The target was a YaeQ family protein from Herpetosiphon.

Target sequence: MALSATIYTINVDLANVDRNVYEQLELRVARQPSESAEYMLMRILAYCLEYTDGIAFTQGVAAGDEPAVWIRDLTGQVTGWFEVGAPDAERLHRGSKRAGRAAVYTHRDVTQVLGNFSGKSIYQAEQIPVYAFDRRFIENVANLIERRCDLGISVTEQQIYVEIAGQSLNSQIEEHRINN

Starting minibinder sequence: MIRRKGRRGREEERRERRNAFMKALHERYLAIMEEMIERGFSEEELEEFERFFLRFRFKVLRRLSR

Structure prediction before any mutation:
Amino acid sequence: MALSATIYTINVDLANVDRNVYEQLELRVARQPSESAEYMLMRILAYCLEYTDGIAFTQGVAAGDEPAVWIRDLTGQVTGWFEVGAPDAERLHRGSKRAGRAAVYTHRDVTQVLGNFSGKSIYQAEQIPVYAFDRRFIENVANLIERRCDLGISVTEQQIYVEIAGQSLNSQIEEHRINN
Amino acid sequence: MIRRKGRRGREEERRERRNAFMKALHERYLAIMEEMIERGFSEEELEEFERFFLRFRFKVLRRLSR
Repeated sequence: MALSATIYTINVDLANVDRNVYEQLELRVARQPSESAEYMLMRILAYCLEYTDGIAFTQGVAAGDEPAVWIRDLTGQVTGWFEVGAPDAERLHRGSKRAGRAAVYTHRDVTQVLGNFSGKSIYQAEQIPVYAFDRRFIENVANLIERRCDLGISVTEQQIYVEIAGQSLNSQIEEHRINN
Repeated sequence: MIRRKGRRGREEERRERRNAFMKALHERYLAIMEEMIERGFSEEELEEFERFFLRFRFKVLRRLSR
């Protein structure tokens, strides 16, 4: 059964103190029928935390050779490759080699995610951060997202703070590295 | 794609000034938090001030982005 994607319009106030990035963004995010709200939220967070000119959501799972989020320069060259969830090592390898810079954003068990990479060849693996988010935090925020909503995101010293639907939530972002 | 000179330069300058103000605001917030800790404010009180500041900071960002 093929259903159309649902378009979310999310107005983001972004204050990333760690990177000195302050922006107001209007995001139009296509959520596929098979896509969980948590996965969509992780895509939004990857986008916001990696925000710079040329960043974009991709077609994601619908295009098997694209990450969840990437950065392209003015020539269309991919210069940032950002995976969400638990990508396999071969995808991450190809993306890292293509873009020269990659990261993984996950709310999955980080030990299992890193285990997927064990013993696998990944281009510049030691330079790829794996950012892990607490599962309950992601579930709680995702439950508050509506098709049209406002989202405040603050990041300082790898603590993420979210304002949504009049509620304030926060959690630690854990940074891990791939040991291959 | 060829970017228009001048307009993007002015927009970038406004963005830079806004971000400088936001950074200075955060630095002052951190100084206040440090003093509150030194004066023995409870974790609950510090968390309350933090929530207030983060919400207020979004108002400042919106104001400066108009």

All structures and effects on binding described here were computed, not measured.

The first mutant changed Arg57 to Gln in helix 2 of the binder, where the arginine had formed a hydrogen bond with Ser154 on a target strand. Predicted binding was improved, and this mutant became the parent, the design on which further mutations were made. Glutamine kept the bond, while the binder's His26 gained packing and a hydrogen bond with target Thr156. A shorter, neutral side chain may have satisfied the serine while letting the binder settle more closely.

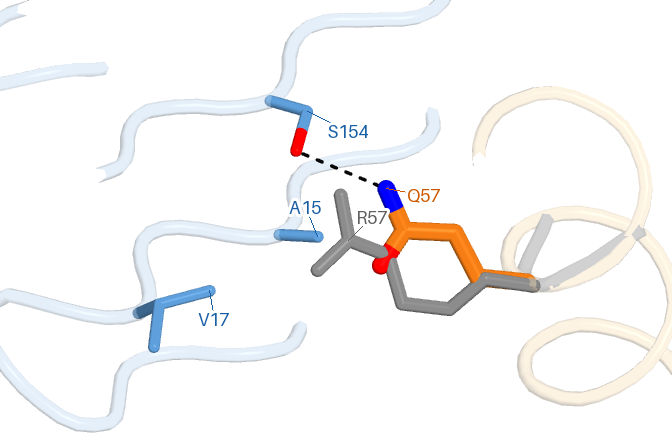
Arg57 to Gln near target Ala15, Val17 and Ser154, with the old side chain in gray, the new one in orange and target residues in blue. Only one of the repeated predictions is pictured each time, with dashes for its possible hydrogen bonds; some don't hold up in repeat predictions, and the text doesn't count them.

Leu54, also in helix 2, packed against target Tyr161 and was mutated to Trp. Predicted binding was greatly reduced. The tryptophan reached Ser154 and Thr156 as well as Tyr161, but the binder's His26 lost its hydrogen bond to Thr156. Despite its wider reach, the bulky ring probably crowded a site that leucine already fitted.

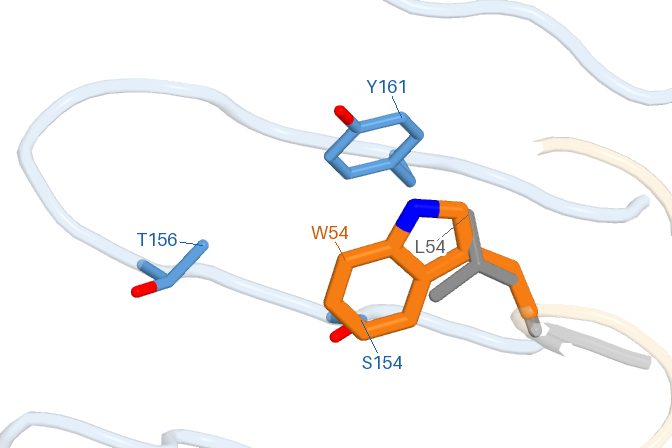
Leu54 to Trp, with target Ser154, Thr156 and Tyr161.

In helix 1 of the binder, Asn19 lay against target Tyr22. Changing Asn19 to Asp sharply reduced predicted binding, and the binder could no longer be placed on the target with confidence. The two side chains are nearly identical in shape, so the likely cause was the added negative charge or the loss of the amide's ability to donate hydrogen bonds.

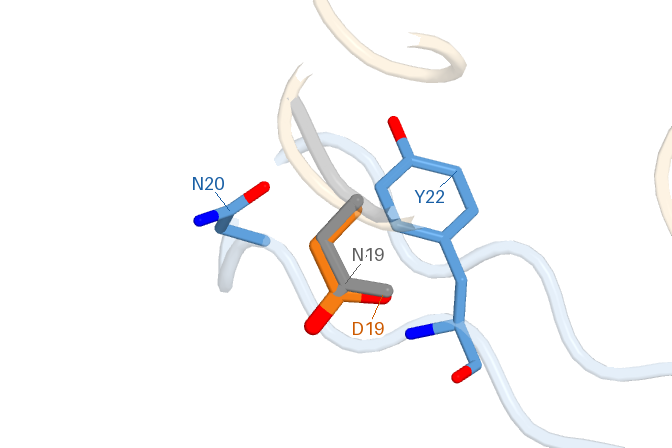
Asn19 to Asp, laid onto the parent's pose, with target Asn20 and Tyr22.

One helical turn along, the binder's Lys23 only grazed target Asn20 and Tyr22. With the mutation Lys23 to Asp, predicted binding was essentially unchanged, and the parent was retained. Aspartate packed against Tyr22 and hydrogen bonded to it. Elsewhere in the binder, Gln57 gained contact with target Ala15, while His26 lost its bond to Thr156. These gains and losses may have offset each other.

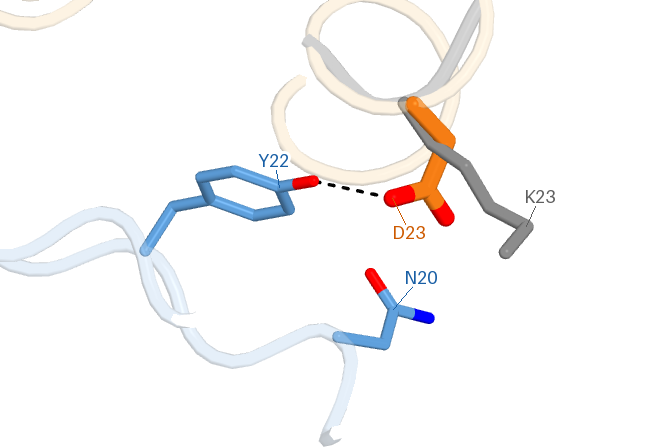
Lys23 to Asp, with target Asn20 and Tyr22.

The next mutation was His26 to Thr, replacing a helix 1 residue that touched target Val17 and Thr156 and hydrogen bonded to the latter. Predicted binding was reduced. Threonine kept only the Val17 contact, and the binder's Leu30 now met Thr156. Threonine branches close to the backbone and tends to be unfavorable in helices, which may have contributed.

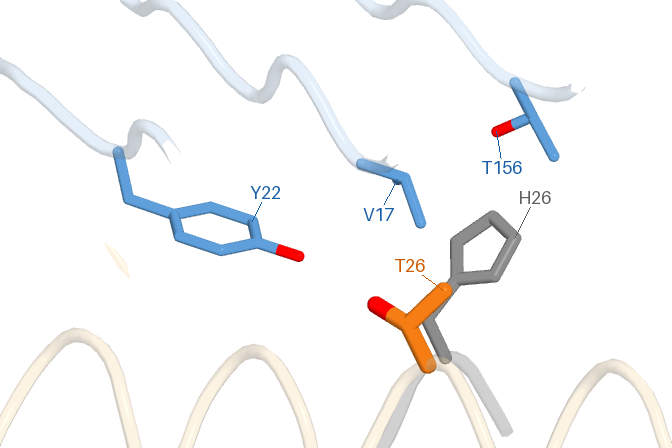
His26 to Thr, with target Val17, Tyr22 and Thr156.

Met22, in the binder's helix 1, rested on the ring of target Tyr22 and was replaced by Gln. This mutant showed a large reduction in predicted binding. Glutamine still packed against the tyrosine, and binder Gln57 picked up target Ala15, so no lost contact accounted for the result. More probably, a polar amide was costly to bury where a hydrophobic side chain had been.

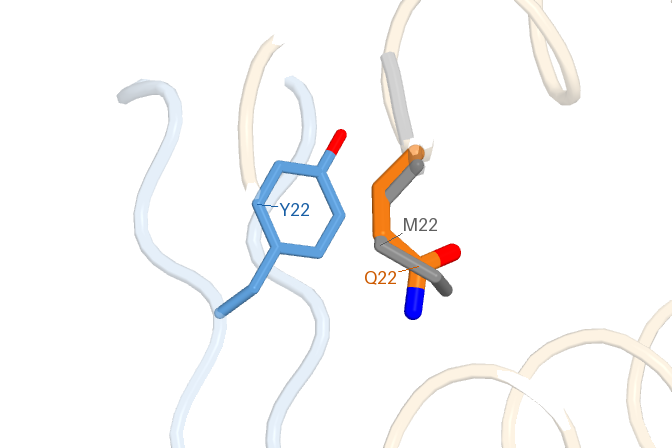
Met22 to Gln, with target Tyr22.

The binder's Gln57, hydrogen bonded to target Ser154, was then changed to Glu. Predicted binding was reduced. Glutamate lost the bond and made only marginal contact with Ala15, Val17 and Ser154. Both arginine and glutamine can donate a hydrogen bond, whereas charged glutamate can only accept one, suggesting that this site favored a donor. A carboxylate may also have been poorly suited to the nonpolar alanine and valine.

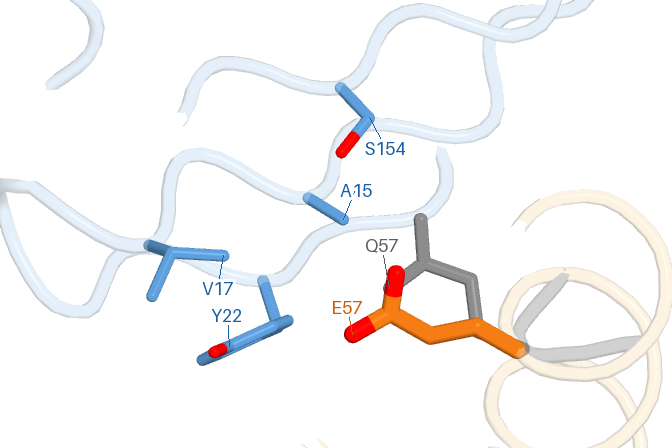
Gln57 to Glu, with target Ala15, Val17, Tyr22 and Ser154.

In helix 2, Arg55 packed against target Glu163 and formed a salt bridge with it. Mutation of Arg55 to Tyr reduced predicted binding. The tyrosine scarcely reached Glu163, although a new salt bridge appeared between binder Arg15 and target Asp53. The rigid ring probably could not present a polar group to the glutamate as the flexible arginine had.

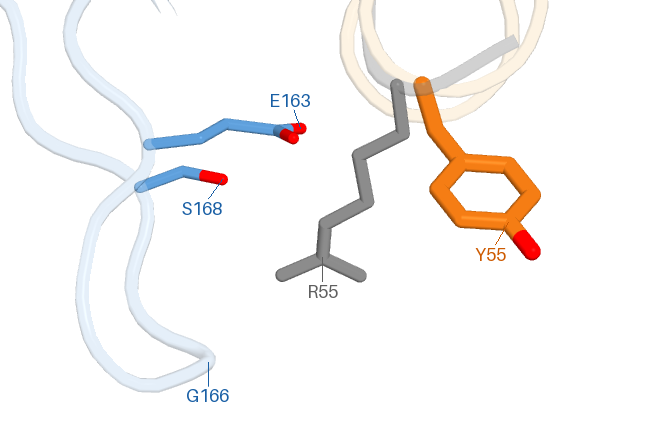
Arg55 to Tyr, with target Glu163, Gly166 and Ser168.

The same salt-bridging residue was altered in the mutant Arg55 to Gln. Here predicted binding was about the same as the parent's, and the mutation was not carried forward. Glutamine formed a hydrogen bond with target Glu163. Taken with the tyrosine result, this suggested that a polar interaction with the glutamate mattered more than a positive charge.

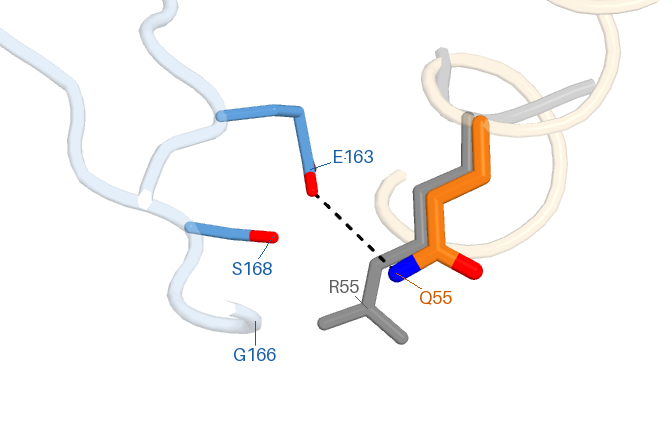
Arg55 to Gln, with target Glu163, Gly166 and Ser168.

The binder's Lys23, still at the fringe of target Asn20 and Tyr22, was next mutated to Gln. Predicted binding was improved, and this mutant became the new parent. Glutamine packed against both residues and hydrogen bonded to Tyr22, while binder Gln57 gained contact with target Ala15. Aspartate had also bonded to the tyrosine, so the advantage probably lay in the longer, neutral side chain, which could lie against Asn20 as well.

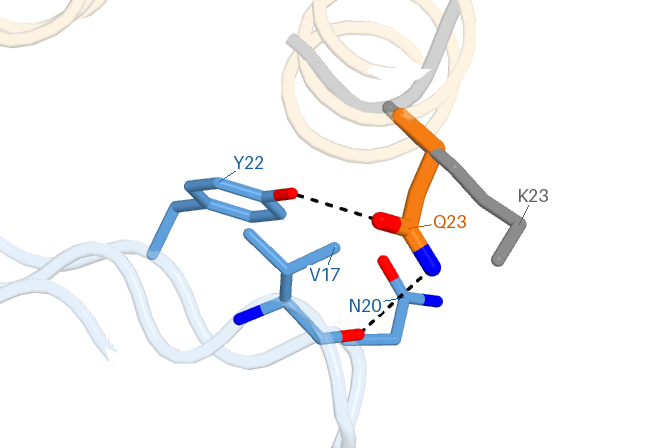
Lys23 to Gln, with target Val17, Asn20 and Tyr22.

Another mutant changed Met22 to Leu at the binder's contact with target Tyr22. Predicted binding was effectively unchanged, so the parent stayed as it was. Leucine preserved the packing. The binder's Gln23 added a hydrogen bond to target Asn20, and Leu61 took over from Ser65 in touching target Gln24. Tolerance of leucine but not glutamine implied a need for hydrophobic character at this position.

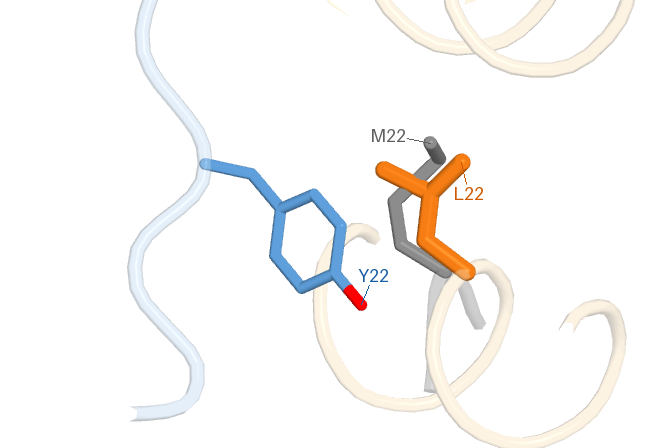
Met22 to Leu, with target Tyr22.

Near the end of helix 2, Arg62 packed against target Asp13 and Gln24 and made a salt bridge with the aspartate. When Arg62 was changed to Phe, predicted binding was greatly reduced, and no reliable arrangement of the complex emerged. Phenylalanine offers neither charge nor hydrogen bonding groups, so it probably left this polar patch without a suitable partner.

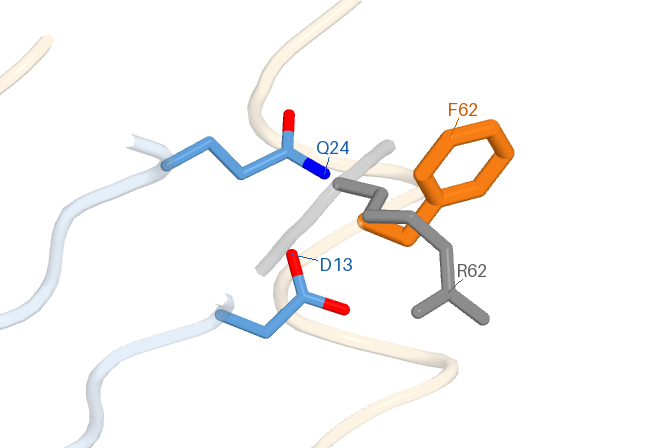
Arg62 to Phe, with target Asp13 and Gln24.

In the current parent, binder His26 packed against target Val17 and Thr156, though without the earlier hydrogen bond. The mutation His26 to Leu reduced predicted binding. Leucine touched only Val17. The binder's Gln23 gained a hydrogen bond to target Asn20, but Gln57 lost contact with target Ala15 and Ser65 with target Gln24. A branched side chain in place of the flat ring may have shifted how the binder sat.

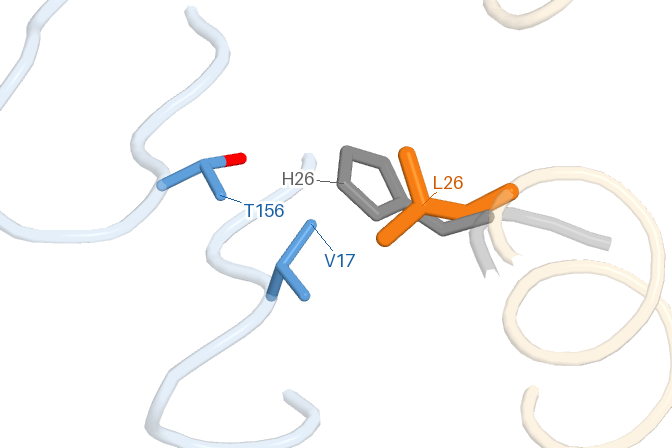
His26 to Leu, with target Val17 and Thr156.

Glu16, in helix 1 of the binder, had no persistent contact with the target and was mutated to Arg. Predicted binding was practically unchanged, and the parent was kept. Arginine did not engage the target either, which probably explained why even a reversal of charge was tolerated.

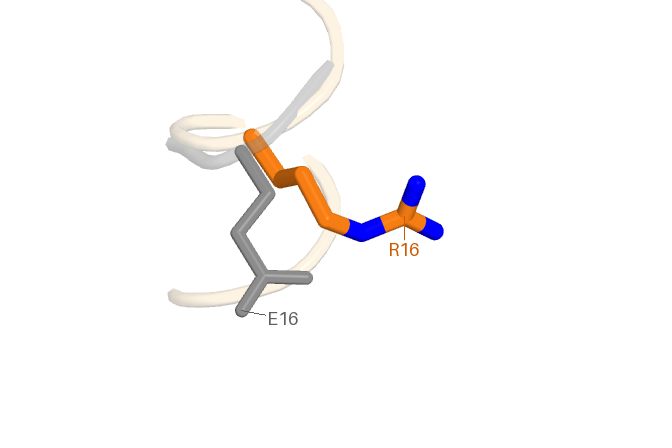
Glu16 to Arg, with no target residue close enough to be drawn.

The binder's His26, lying against target Val17 and Thr156, was also changed to Ala. Predicted binding was largely unchanged, and the mutation was not adopted. Alanine kept the Val17 contact, and binder Leu30 met Thr156. Binder Asn19 lost a hydrogen bond to the backbone of target Asn20, while Gln23 and Arg51 lost their packing against target Tyr22 and Ser168, respectively. The contacts did not explain why alanine fared better than threonine or leucine, since none of them reached Thr156. Perhaps a small residue that favors helices fitted where branched ones did not.

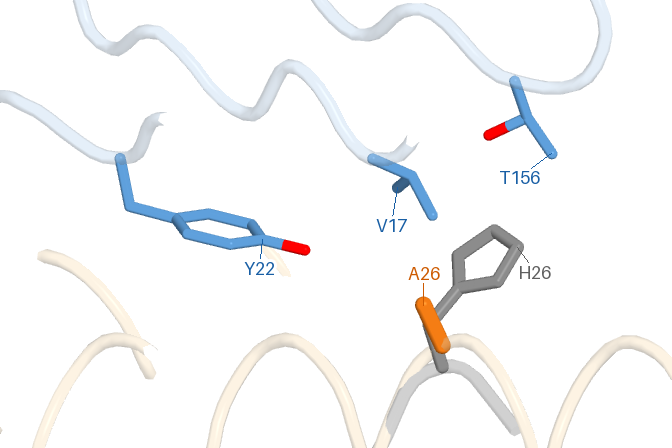
His26 to Ala, with target Val17, Tyr22 and Thr156.

Phe58, in the binder's helix 2, lay across target Asp13, Gly152, Ile153, Ser154 and Glu163. Changing Phe58 to Pro caused a large reduction in predicted binding and left the binder's position on the target uncertain. Proline removed a broad aromatic surface and, lacking a backbone NH group, probably disrupted the helix too. This mutant could not separate the two effects.

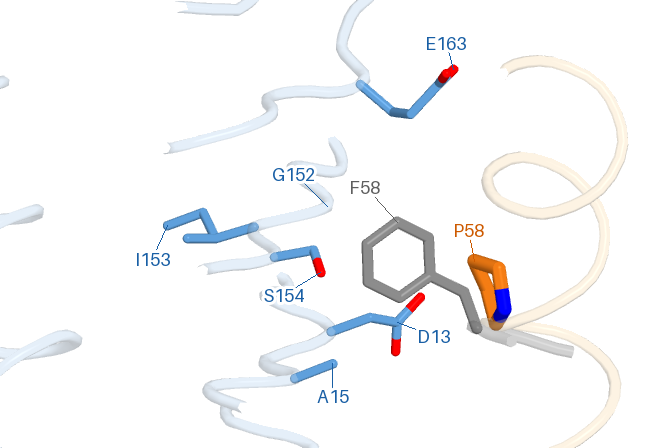
Phe58 to Pro, laid onto the parent's pose, with target Asp13, Ala15, Gly152, Ile153, Ser154 and Glu163.

The binder's Gln23, which packed against target Asn20 and Tyr22 and hydrogen bonded to the tyrosine, was mutated to Asn. Predicted binding was reduced. Asparagine hydrogen bonded to both residues and still packed against Tyr22, but no longer against Asn20. Like aspartate, it is a methylene group shorter than glutamine, suggesting that reach and packing counted for more here than an added hydrogen bond.

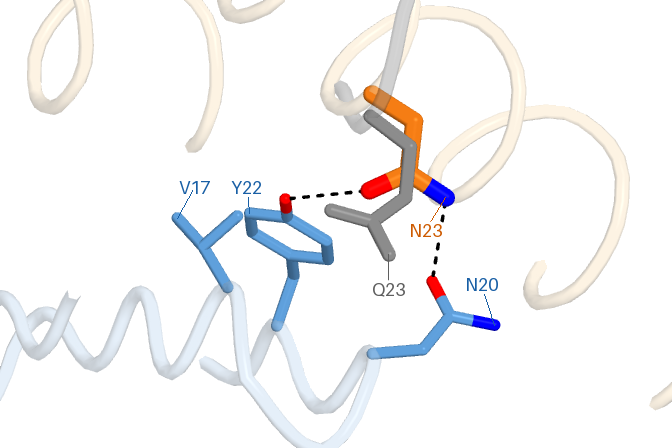
Gln23 to Asn, with target Val17, Asn20 and Tyr22.

The best design overall combined Arg57 to Gln with Lys23 to Gln. Its interface was modelled with confidence, and its predicted binding was greatly improved over that of the starting design.

Final sequence: MIRRKGRRGREEERRERRNAFMQALHERYLAIMEEMIERGFSEEELEEFERFFLRFQFKVLRRLSR

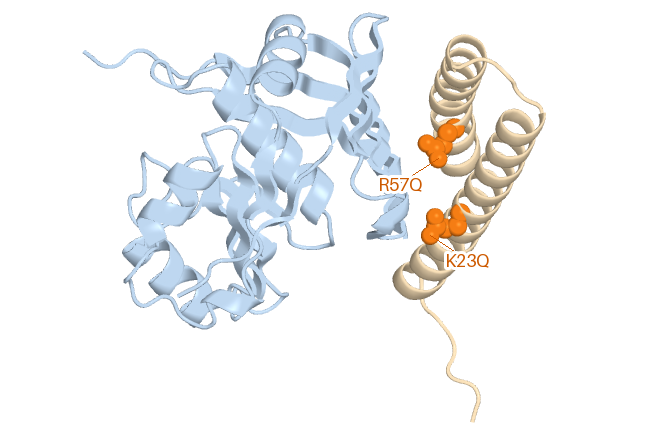
The final complex, with the target in pale blue, the binder in pale orange and the side chains that differ from the start as orange spheres.

For this target, the predictions favored two helices lying against a surface made mostly of strands. Helix 1 gathered around target Tyr22, where the preferred binder residues were a hydrophobic Met or Leu at 22, a neutral Asn at 19, and a Gln at 23 long enough to pack against target Asn20 too. Beside target Val17, binder position 26 accepted His or Ala. The binder's Arg15 and Arg18 formed salt bridges with target Glu23, although their importance was not tested.

In helix 2, the predictions favored Leu at 54 against target Tyr161, a flexible hydrogen bond donor such as Arg or Gln at 55 for target Glu163, and Gln at 57 for target Ser154. They also supported keeping Phe58 across the strands and Arg62 paired with target Asp13, though each was compared with only one drastic replacement.

The binder changes to avoid, by the same predictions, were acidic residues at 19 and 57, a polar amide at 22, a shortened amide at 23, branched residues at 26, aromatic rings at 54, 55 and 62, and proline at 58. Additional contacts alone did not ensure better predicted binding. Both improvements came from replacing a long, positively charged side chain with a neutral glutamine that hydrogen bonded to the target.